# Designing a three-helix minibinder against a DUF29 domain protein, substitution by substitution

## The target and its site

The target is a bacterial DUF29 domain-containing protein; the sequence used may be only one domain of it.

Target sequence: MCGALSRTHDRKASMTEPSPYTQADRDRWRQLILAKGKEVADKLERVLNNKNVSLEEISLFKDDEPAETKEKRLRRFLDHLMARLRKVEDPRFGYDTERGAFLSVPELDEMPWIDVEP

The site is mostly helical. One stretch runs from Asp27 to Asn49, and a second from Glu71 to Arg86, with Asn50 and Glu89 in loops nearby. Leucines and Met82 provide greasy surface, bordered by acids (Asp42, Glu45, Glu71, Asp79) and arginines (Arg30, Arg75, Arg86).

The binder is an 87-residue minibinder with three helices, of which the second supplies much of the contact surface.

Starting binder sequence: RRRFLRRFLRFLRRYLRRLRRRRRFRRGDRAFLVAFYFAFGYYAERIENGGDDDDDDEEELSRFWSFVTNNGDDAEELVEELLEEEE

This is the structural model for those sequences.
Amino acid sequence: MCGALSRTHDRKASMTEPSPYTQADRDRWRQLILAKGKEVADKLERVLNNKNVSLEEISLFKDDEPAETKEKRLRRFLDHLMARLRKVEDPRFGYDTERGAFLSVPELDEMPWIDVEP
Amino acid sequence: RRRFLRRFLRFLRRYLRRLRRRRRFRRGDRAFLVAFYFAFGYYAERIENGGDDDDDDEEELSRFWSFVTNNGDDAEELVEELLEEEE
């Protein structure tokens, strides 16, 4: 007969860890997302005015859509930032499902718009 | 709080007028940019208030944003009406 210690392998995957972040952390990340959004919106305005802009610093863009215009990339990124703003107060914000843990505060301080939740 | 919101709405009205002076901007482009900055102001106000906003207000903002992103040129008049209704 197996002891009580053997039960850990049959746990359901639905358990929710408590979020390790403070409200001050969430307010800071909201501010960083807003600052990035202002930068990206300015770039979009310039692209719409036929100005040349660099997208190197926008880390969510990947070259997996080679026909996608700068305009579409910027619109998609702004839409992503809006989704992140809606999620910043969510208890699951910052949980990396591949890692199985919440991101560290320094990781989110660097890129609070990173797409890690399901 | 009211002084910030009034100043921000004034900025948005000027911004929309500035965009309208340029023929390169389609109506949907103007609506998208103004709607983004409007949402910016909503979330900036939440920071000043300590994140104490109503979930119904955020859901309404989400529907507004979705409408603007999906309805292009038809959205500018809705955006303009929204700017007049806010203080």

Everything below, structures and outcomes alike, was computed by a prediction model, and nothing was measured at the bench. Each step altered the running best, which was replaced only when a variant was predicted to do better.

## Step 1: R18I + Y37Q + R46A

Arg18, on binder helix 1, had no steady target contact. On helix 2, Tyr37 packed against target Ala41, and Arg46 sat near target Arg30, a like-charge pairing. The R18I + Y37Q + R46A variant was predicted to bind the target far less tightly than the running best, which stayed unchanged. The model could not place the variant reliably, so no new contacts can be read, and nothing shows which substitution did the damage.

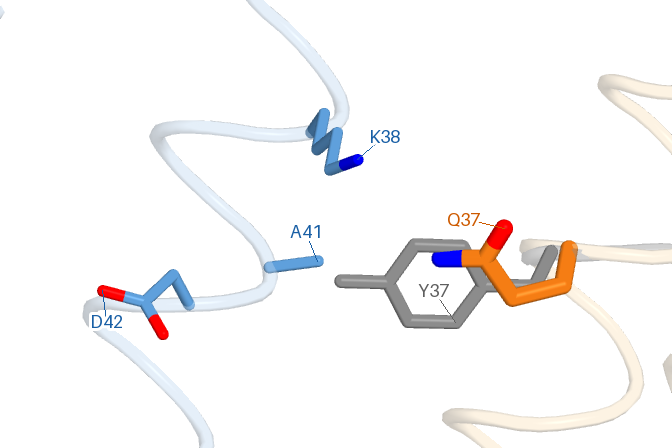
Y37Q with target Lys38, Ala41 and Asp42: the old side chain is gray, the new one orange and the target blue. The close-ups each come from a single predicted structure, whose polar contacts are dashed; the description keeps to bonds found in a majority of the models.

## Step 2: F25Q + R26W

Both residues sit in the loop between binder helices 1 and 2. Phe25 packed on target Glu45, Leu48 and Asn49. Arg26 formed a salt bridge with target Glu71, though it also lay close to Arg75. Binding to the target was what was examined for the F25Q + R26W variant, and the predicted result was a large loss relative to the running best, which was kept. No dependable pose emerged. A likely reason is that the pair gave up both an aromatic ring and a positive charge facing Glu71.

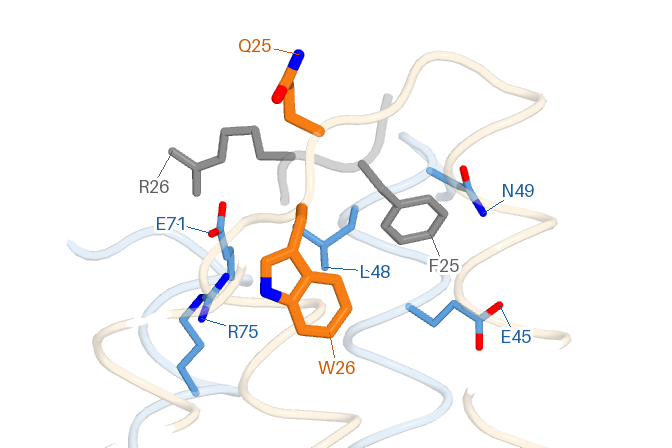
F25Q and R26W, with the variant laid onto the earlier design's pose, near target Glu45, Leu48, Asn49, Glu71 and Arg75.

## Step 3: D29E + Y43R

Asp29, at the start of binder helix 2, packed on target Leu48 and formed a salt bridge with Arg75, despite having Glu71 close by. Tyr43, further along that helix, packed on target Arg30, Leu34 and Leu85. Per the run, D29E + Y43R appeared to be neutral for predicted binding, and the running best was retained. The pose shifted: Glu29 kept the Arg75 salt bridge and packed on Leu78, but came near Asp79, while Arg43 had no steady contact. The preserved negative charge at 29 may have helped hold things level.

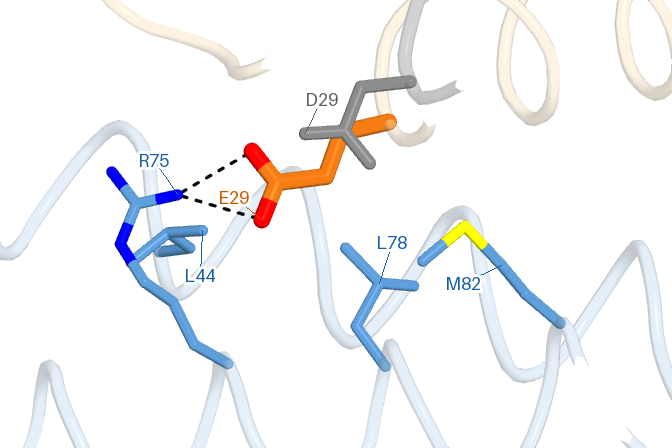
D29E, with the old binder laid onto the new pose, near target Leu44, Arg75, Leu78 and Met82.

## Step 4: R26E + I47Y

Arg26 was the loop residue bridging to target Glu71. Ile47, near the end of binder helix 2, packed on target Arg30 and Gln31. Swap in R26E + I47Y and the binder ended up, by prediction, a weaker binder, so the running best stood. Tyr47 gained a hydrogen bond to Asp27 and still packed on Arg30, but Glu26 held no steady contact. Reversing the charge opposite Glu71 is a plausible cost, though the two substitutions were not separated.

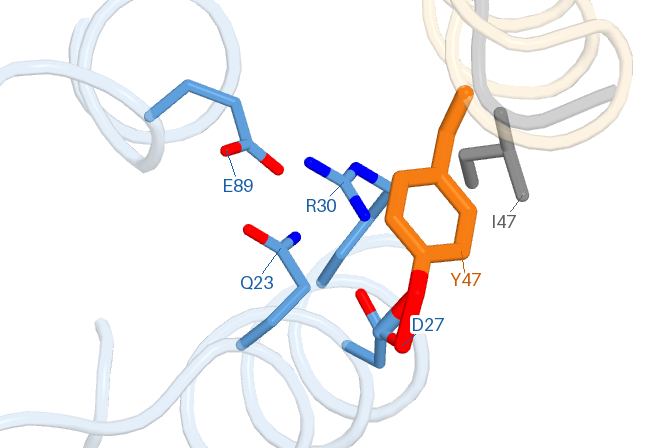
I47Y, with the old binder laid onto the new pose, near target Gln23, Asp27, Arg30 and Glu89.

## Step 5: D29S + I47L + E58D

Here Asp29, with its Arg75 salt bridge, and Ile47, resting on Arg30 and Gln31, changed alongside Glu58, a helix 3 residue that packed on target Arg86. The D29S + I47L + E58D variant was predicted to bind the target far less tightly than the running best, which was not replaced. The model lost confidence in the complex. Serine cannot supply the charge that paired with Arg75, which may have contributed; the other two shares are unknown.

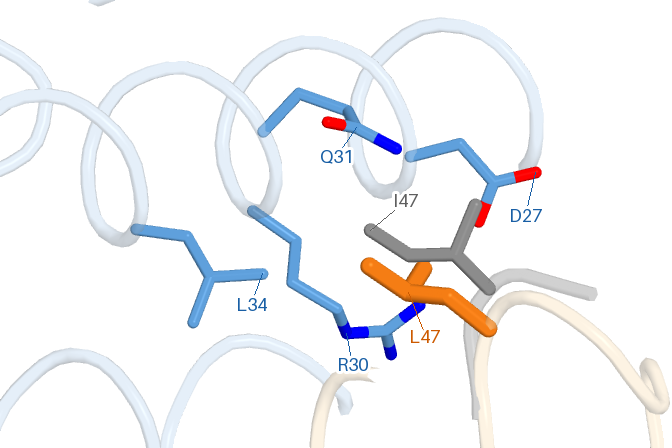
I47L near target Asp27, Arg30, Gln31 and Leu34.

## Step 6: D29E + F36V

D29E returned, this time with a change at Phe36, a binder helix 2 residue packed among target Gly37, Ala41, Leu78 and Met82. Binding to the target was what was examined for the D29E + F36V variant, and the predicted result was a steep loss relative to the running best, which carried on. No trustworthy pose was produced. Since D29E had been part of a neutral pair in step 3, suspicion leans toward F36V: valine is smaller and has no ring to fill that space. That remains an inference.

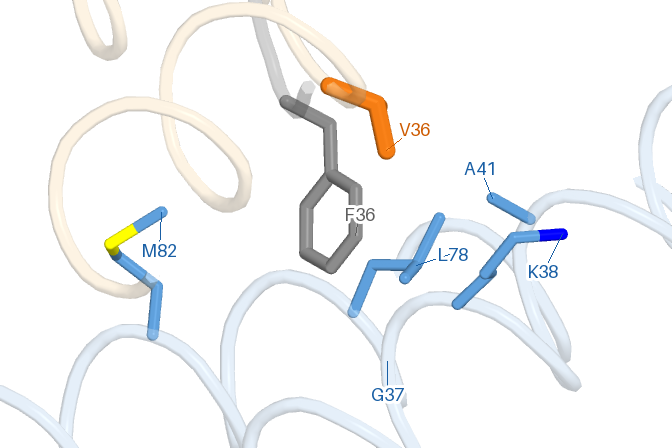
F36V near target Gly37, Lys38, Ala41, Leu78 and Met82.

## Step 7: Y43F + A44L

Tyr43 packed on target Arg30, Leu34 and Leu85, while its neighbor Ala44 only grazed Leu34. Per the run, Y43F + A44L appeared to compromise predicted binding, and the running best was kept. Phe43 still packed on Leu34 and Leu85, exchanging Arg30 for Arg86, and Leu44 made no more of Leu34 than alanine had. These contacts do not clearly account for the drop.

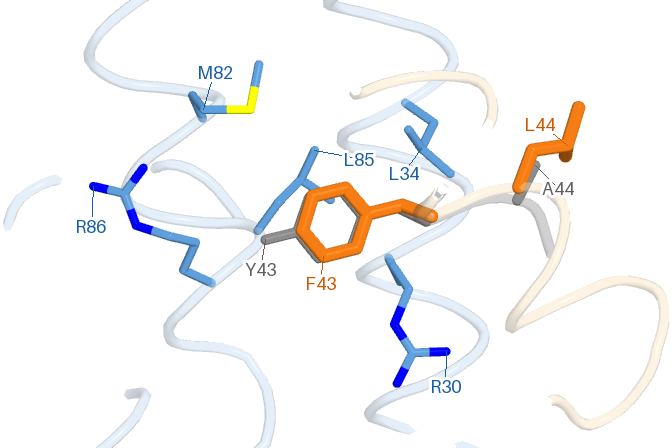
Y43F and A44L near target Arg30, Leu34, Met82, Leu85 and Arg86.

## Step 8: R24E + F32L

Arg24, in the first binder loop, packed on target Asn49 and Asn50. Phe32, on helix 2, packed on Leu44, Arg75 and Leu78. Swap in R24E + F32L and the binder ended up, by prediction, a much weaker binder, leaving the running best in place. The predicted complex was too uncertain to interpret. Leucine is greasy but smaller than phenylalanine and lacks its ring, a possible factor, although R24E also reversed a charge.

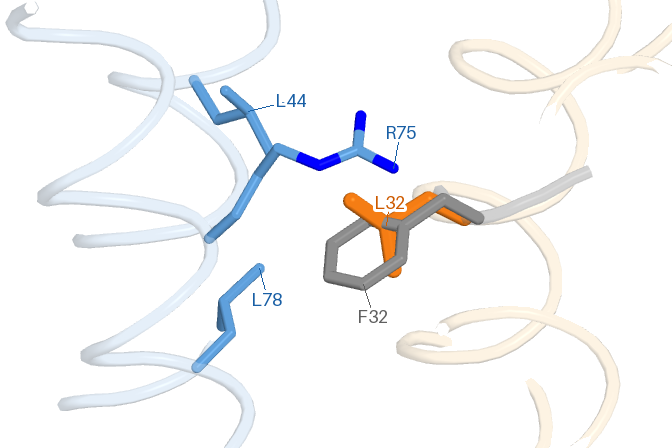
F32L near target Leu44, Arg75 and Leu78.

## Step 9: Y37R + I47M + S62N

Tyr37 packed on target Ala41, Ile47 on Arg30 and Gln31, and Ser62, on binder helix 3, on Arg86. The Y37R + I47M + S62N variant was predicted to bind the target more tightly than the running best, and it became the new running best. Arg37 formed salt bridges with Asp42 and Glu45, Met47 reached Asp27 as well as Arg30 and Gln31, and Asn62 added a hydrogen bond to Arg86. Phe40 also picked up contacts with Ile33, Gly37 and Met82. Placing a positive charge beside two acids is a likely contributor, but the credit is shared.

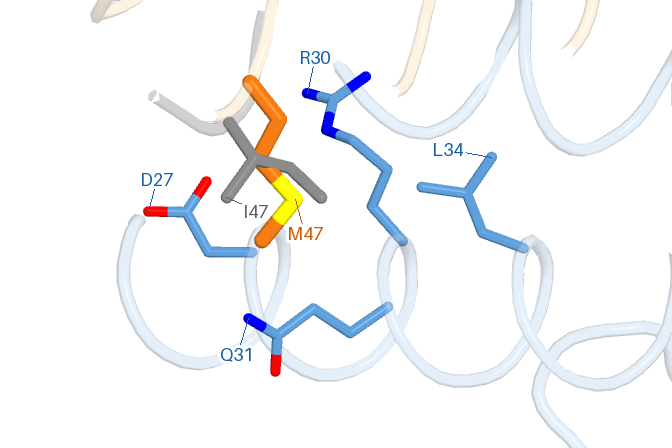
I47M near target Asp27, Arg30, Gln31 and Leu34.

## Step 10: R26T + F32K

In the new running best, Arg26 still bridged to target Glu71, and Phe32 still packed on Leu44, Arg75 and Leu78. Binding to the target was what was examined for the R26T + F32K variant, and the predicted result was a large loss relative to the running best, which remained. The pose was unreliable. Lysine puts a positive charge near Arg75 and among leucines, which probably suits that spot poorly.

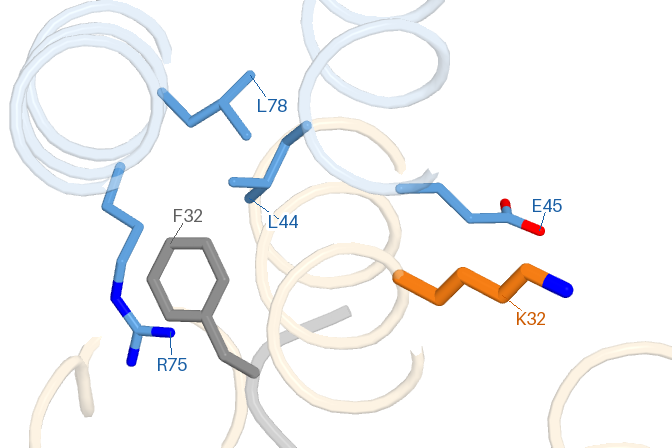
F32K, with the variant laid onto the earlier design's pose, near target Leu44, Glu45, Arg75 and Leu78.

## Step 11: D29S + F32K

This pair altered neighbors on the same face of binder helix 2: Asp29, the salt-bridge partner of target Arg75, and Phe32, which packed on that same arginine and two leucines. Per the run, D29S + F32K appeared to compromise predicted binding severely, and the running best did not change. No clear pose survived. Around Arg75, the pair removed a negative charge and introduced a positive one, a plausible source of trouble.

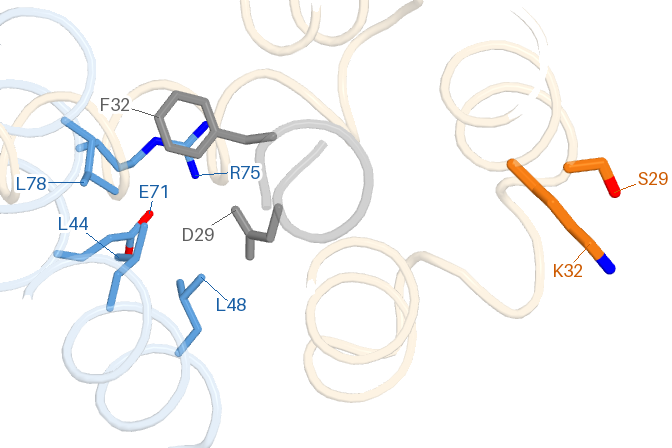
F32K and D29S, with the variant laid onto the earlier design's pose, near target Leu44, Leu48, Glu71, Arg75 and Leu78.

## Step 12: D29L + Y43V

Asp29 retained its salt bridge with target Arg75, while Tyr43 now packed on Leu85 alone. Swap in D29L + Y43V and the binder ended up, by prediction, far weaker, so the running best held. The model gave no settled interface. Leucine could still be greasy near Leu48, but it cannot answer the charge of Arg75; how much Y43V added is unknown.

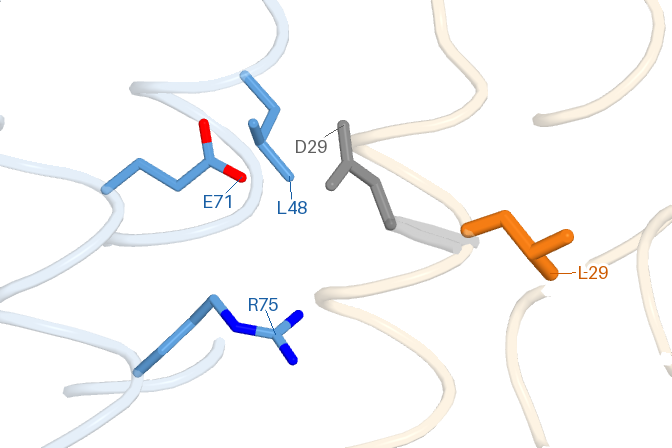
D29L near target Leu48, Glu71 and Arg75.

## Step 13: D29S + F32K + D53R

The step 11 pair was tried again with a third change at Asp53, a binder loop residue without steady target contact. The D29S + F32K + D53R variant was predicted to bind the target far less tightly than the running best, which was left as it was. Again the placement was not credible. The extra arginine did not rescue the pair, whose charge problem near Arg75 would remain.

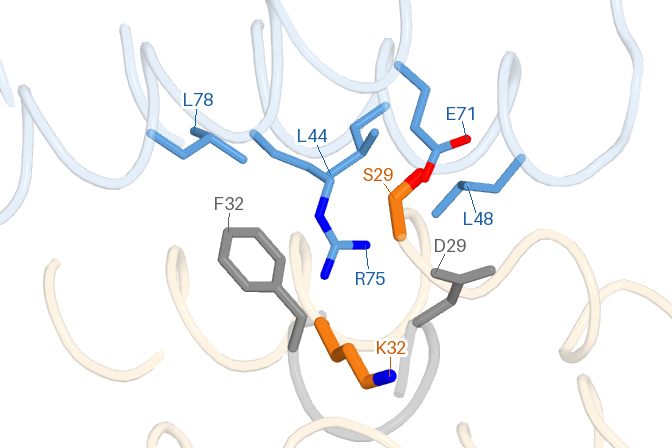
F32K and D29S, with the variant laid onto the earlier design's pose, near target Leu44, Leu48, Glu71, Arg75 and Leu78.

## Step 14: L19F + R22I + F40M

Leu19, on binder helix 1, packed on target Glu45, and Arg22, in the following loop, only brushed Asn49. Phe40, on helix 2, was surrounded by Ile33, Leu34, Gly37, Met82 and Leu85. Binding to the target was what was examined for the L19F + R22I + F40M variant, and the predicted result was a large loss relative to the running best, which stayed put. No usable pose came back. Losing the ring at 40 may have mattered, but three changes at once blur the picture.

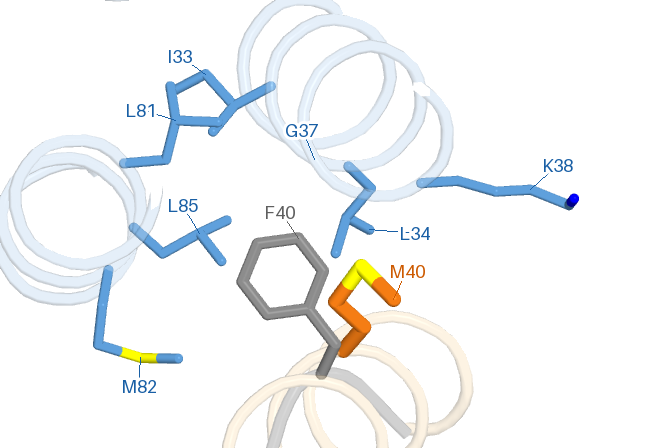
F40M near target Ile33, Leu34, Gly37, Lys38, Leu81, Met82 and Leu85.

## Step 15: D53R + T69K

Asp53 had no steady target contact, and Thr69, on binder helix 3, only skimmed target Asp79. Per the run, D53R + T69K appeared to boost predicted binding, and the variant became the new running best. Lys69 packed on Asp79 and formed a salt bridge with it, while Arg53 still had no steady contact. The new pairing of opposite charges is the visible gain, though D53R cannot be ruled out as a contributor.

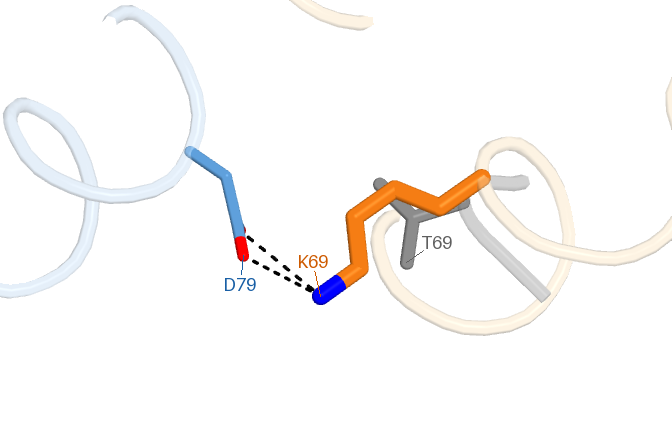
T69K near target Asp79.

## Step 16: F32K + W65Y

Phe32 kept its packing on target Leu44, Arg75 and Leu78. Trp65, on binder helix 3, made a hydrogen bond to Asp79 and packed on Met82. Swap in F32K + W65Y and the binder ended up, by prediction, a far weaker binder, and the running best was retained. The interface could not be modelled with confidence. Lysine at 32 again placed a positive charge by Arg75; tyrosine's smaller ring at 65 may also have cost something.

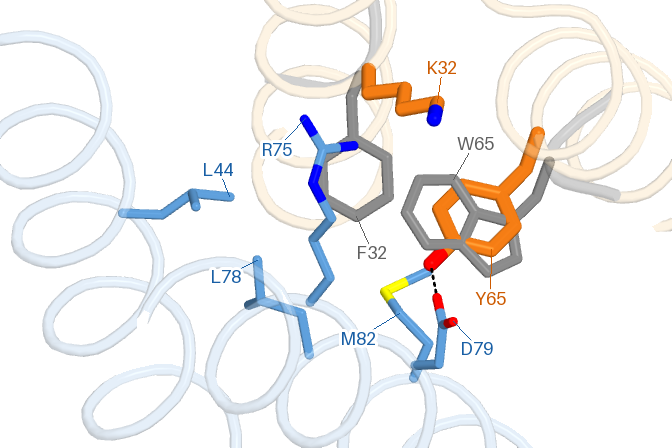
F32K and W65Y near target Leu44, Arg75, Leu78, Asp79 and Met82.

## Step 17: L33V + F40K

Leu33, on binder helix 2, packed on target Leu44 and Glu45. Phe40 touched Ile33, Leu34, Gly37, Leu81, Met82 and Leu85. The L33V + F40K variant was predicted to bind the target far less tightly than the running best, which went forward untouched. The predicted arrangement was not trustworthy. A charged lysine in such greasy surroundings is the likelier problem, but L33V was never tested alone.

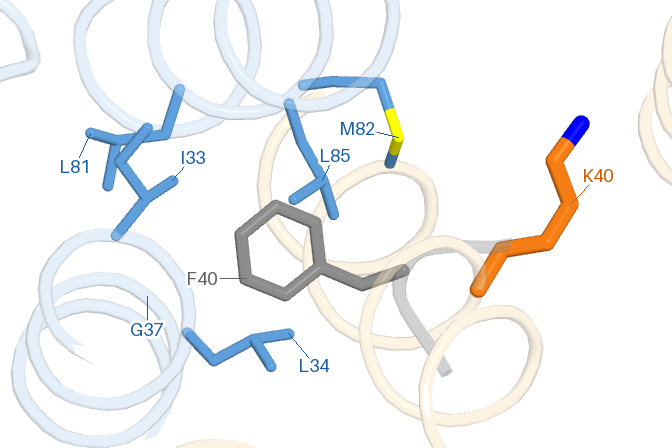
F40K, with the variant laid onto the earlier design's pose, near target Ile33, Leu34, Gly37, Leu81, Met82 and Leu85.

## Step 18: F8H + A39V

Phe8, on binder helix 1, had no steady target contact, and Ala39, on helix 2, packed on target Met82. Binding to the target was what was examined for the F8H + A39V variant, and the predicted result was a gain over the running best, whose place it took. His8 still lacked a steady contact, and Val39 still packed on Met82. Valine offers more greasy surface than alanine, but the listed contacts do not really explain the gain.

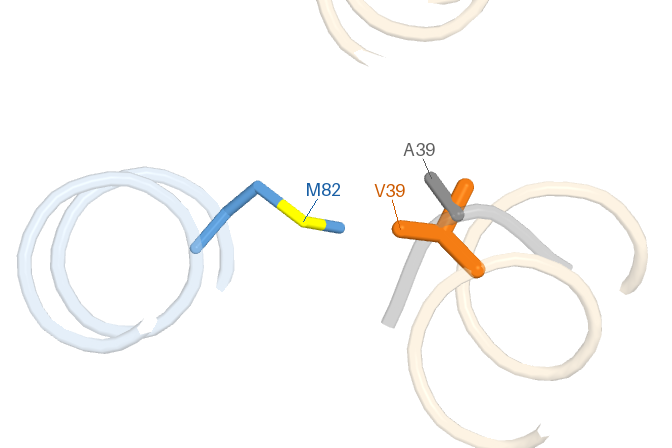
A39V near target Met82.

## The overall best design

The best design was the step 18 variant, which carried Y37R + I47M + S62N, D53R + T69K and F8H + A39V together. It was predicted to bind far better than the starting design, with a confident modelled interface.

Final binder sequence: RRRFLRRHLRFLRRYLRRLRRRRRFRRGDRAFLVAFRFVFGYYAERMENGGDRDDDDEEELNRFWSFVKNNGDDAEELVEELLEEEE

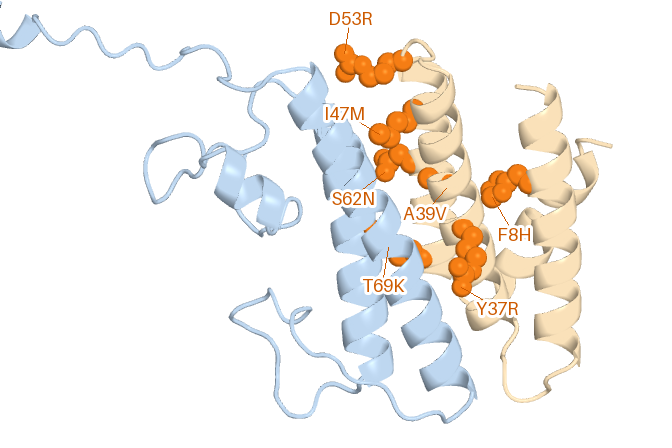
The whole final complex, with the target pale blue, the binder pale orange, and the side chains that differ from the start shown as orange spheres.

## What this target wants from a binder

The predictions favor a greasy, largely aromatic stripe along binder helix 2. Phe32, Phe36 and Phe40 cover target leucines, Met82 and the surface around Gly37 and Ala41. Every variant that changed one of them was predicted to do far worse, whether the replacement was smaller, more flexible or charged, though always with another substitution present. Phe25 in the loop and Trp65 on helix 3 look similar, on thinner evidence.

Charges are best matched around that stripe. Position 29 favors an acid facing target Arg75: serine and leucine appeared only in failing combinations, while glutamate was tolerated once and failed once alongside F36V. Position 37 suits arginine near Asp42 and Glu45, and position 69 suits lysine near Asp79. Arginine looks safest at 26, since tryptophan, glutamate and threonine all came with losses.

At 47, methionine came with a gain, while tyrosine and leucine came with losses, in mixed company each time. Position 43 is unsettled: arginine was part of a neutral pair, phenylalanine and valine of losing ones. Above all, the predictions advise against placing lysine in the greasy stripe or stripping the acid that faces Arg75.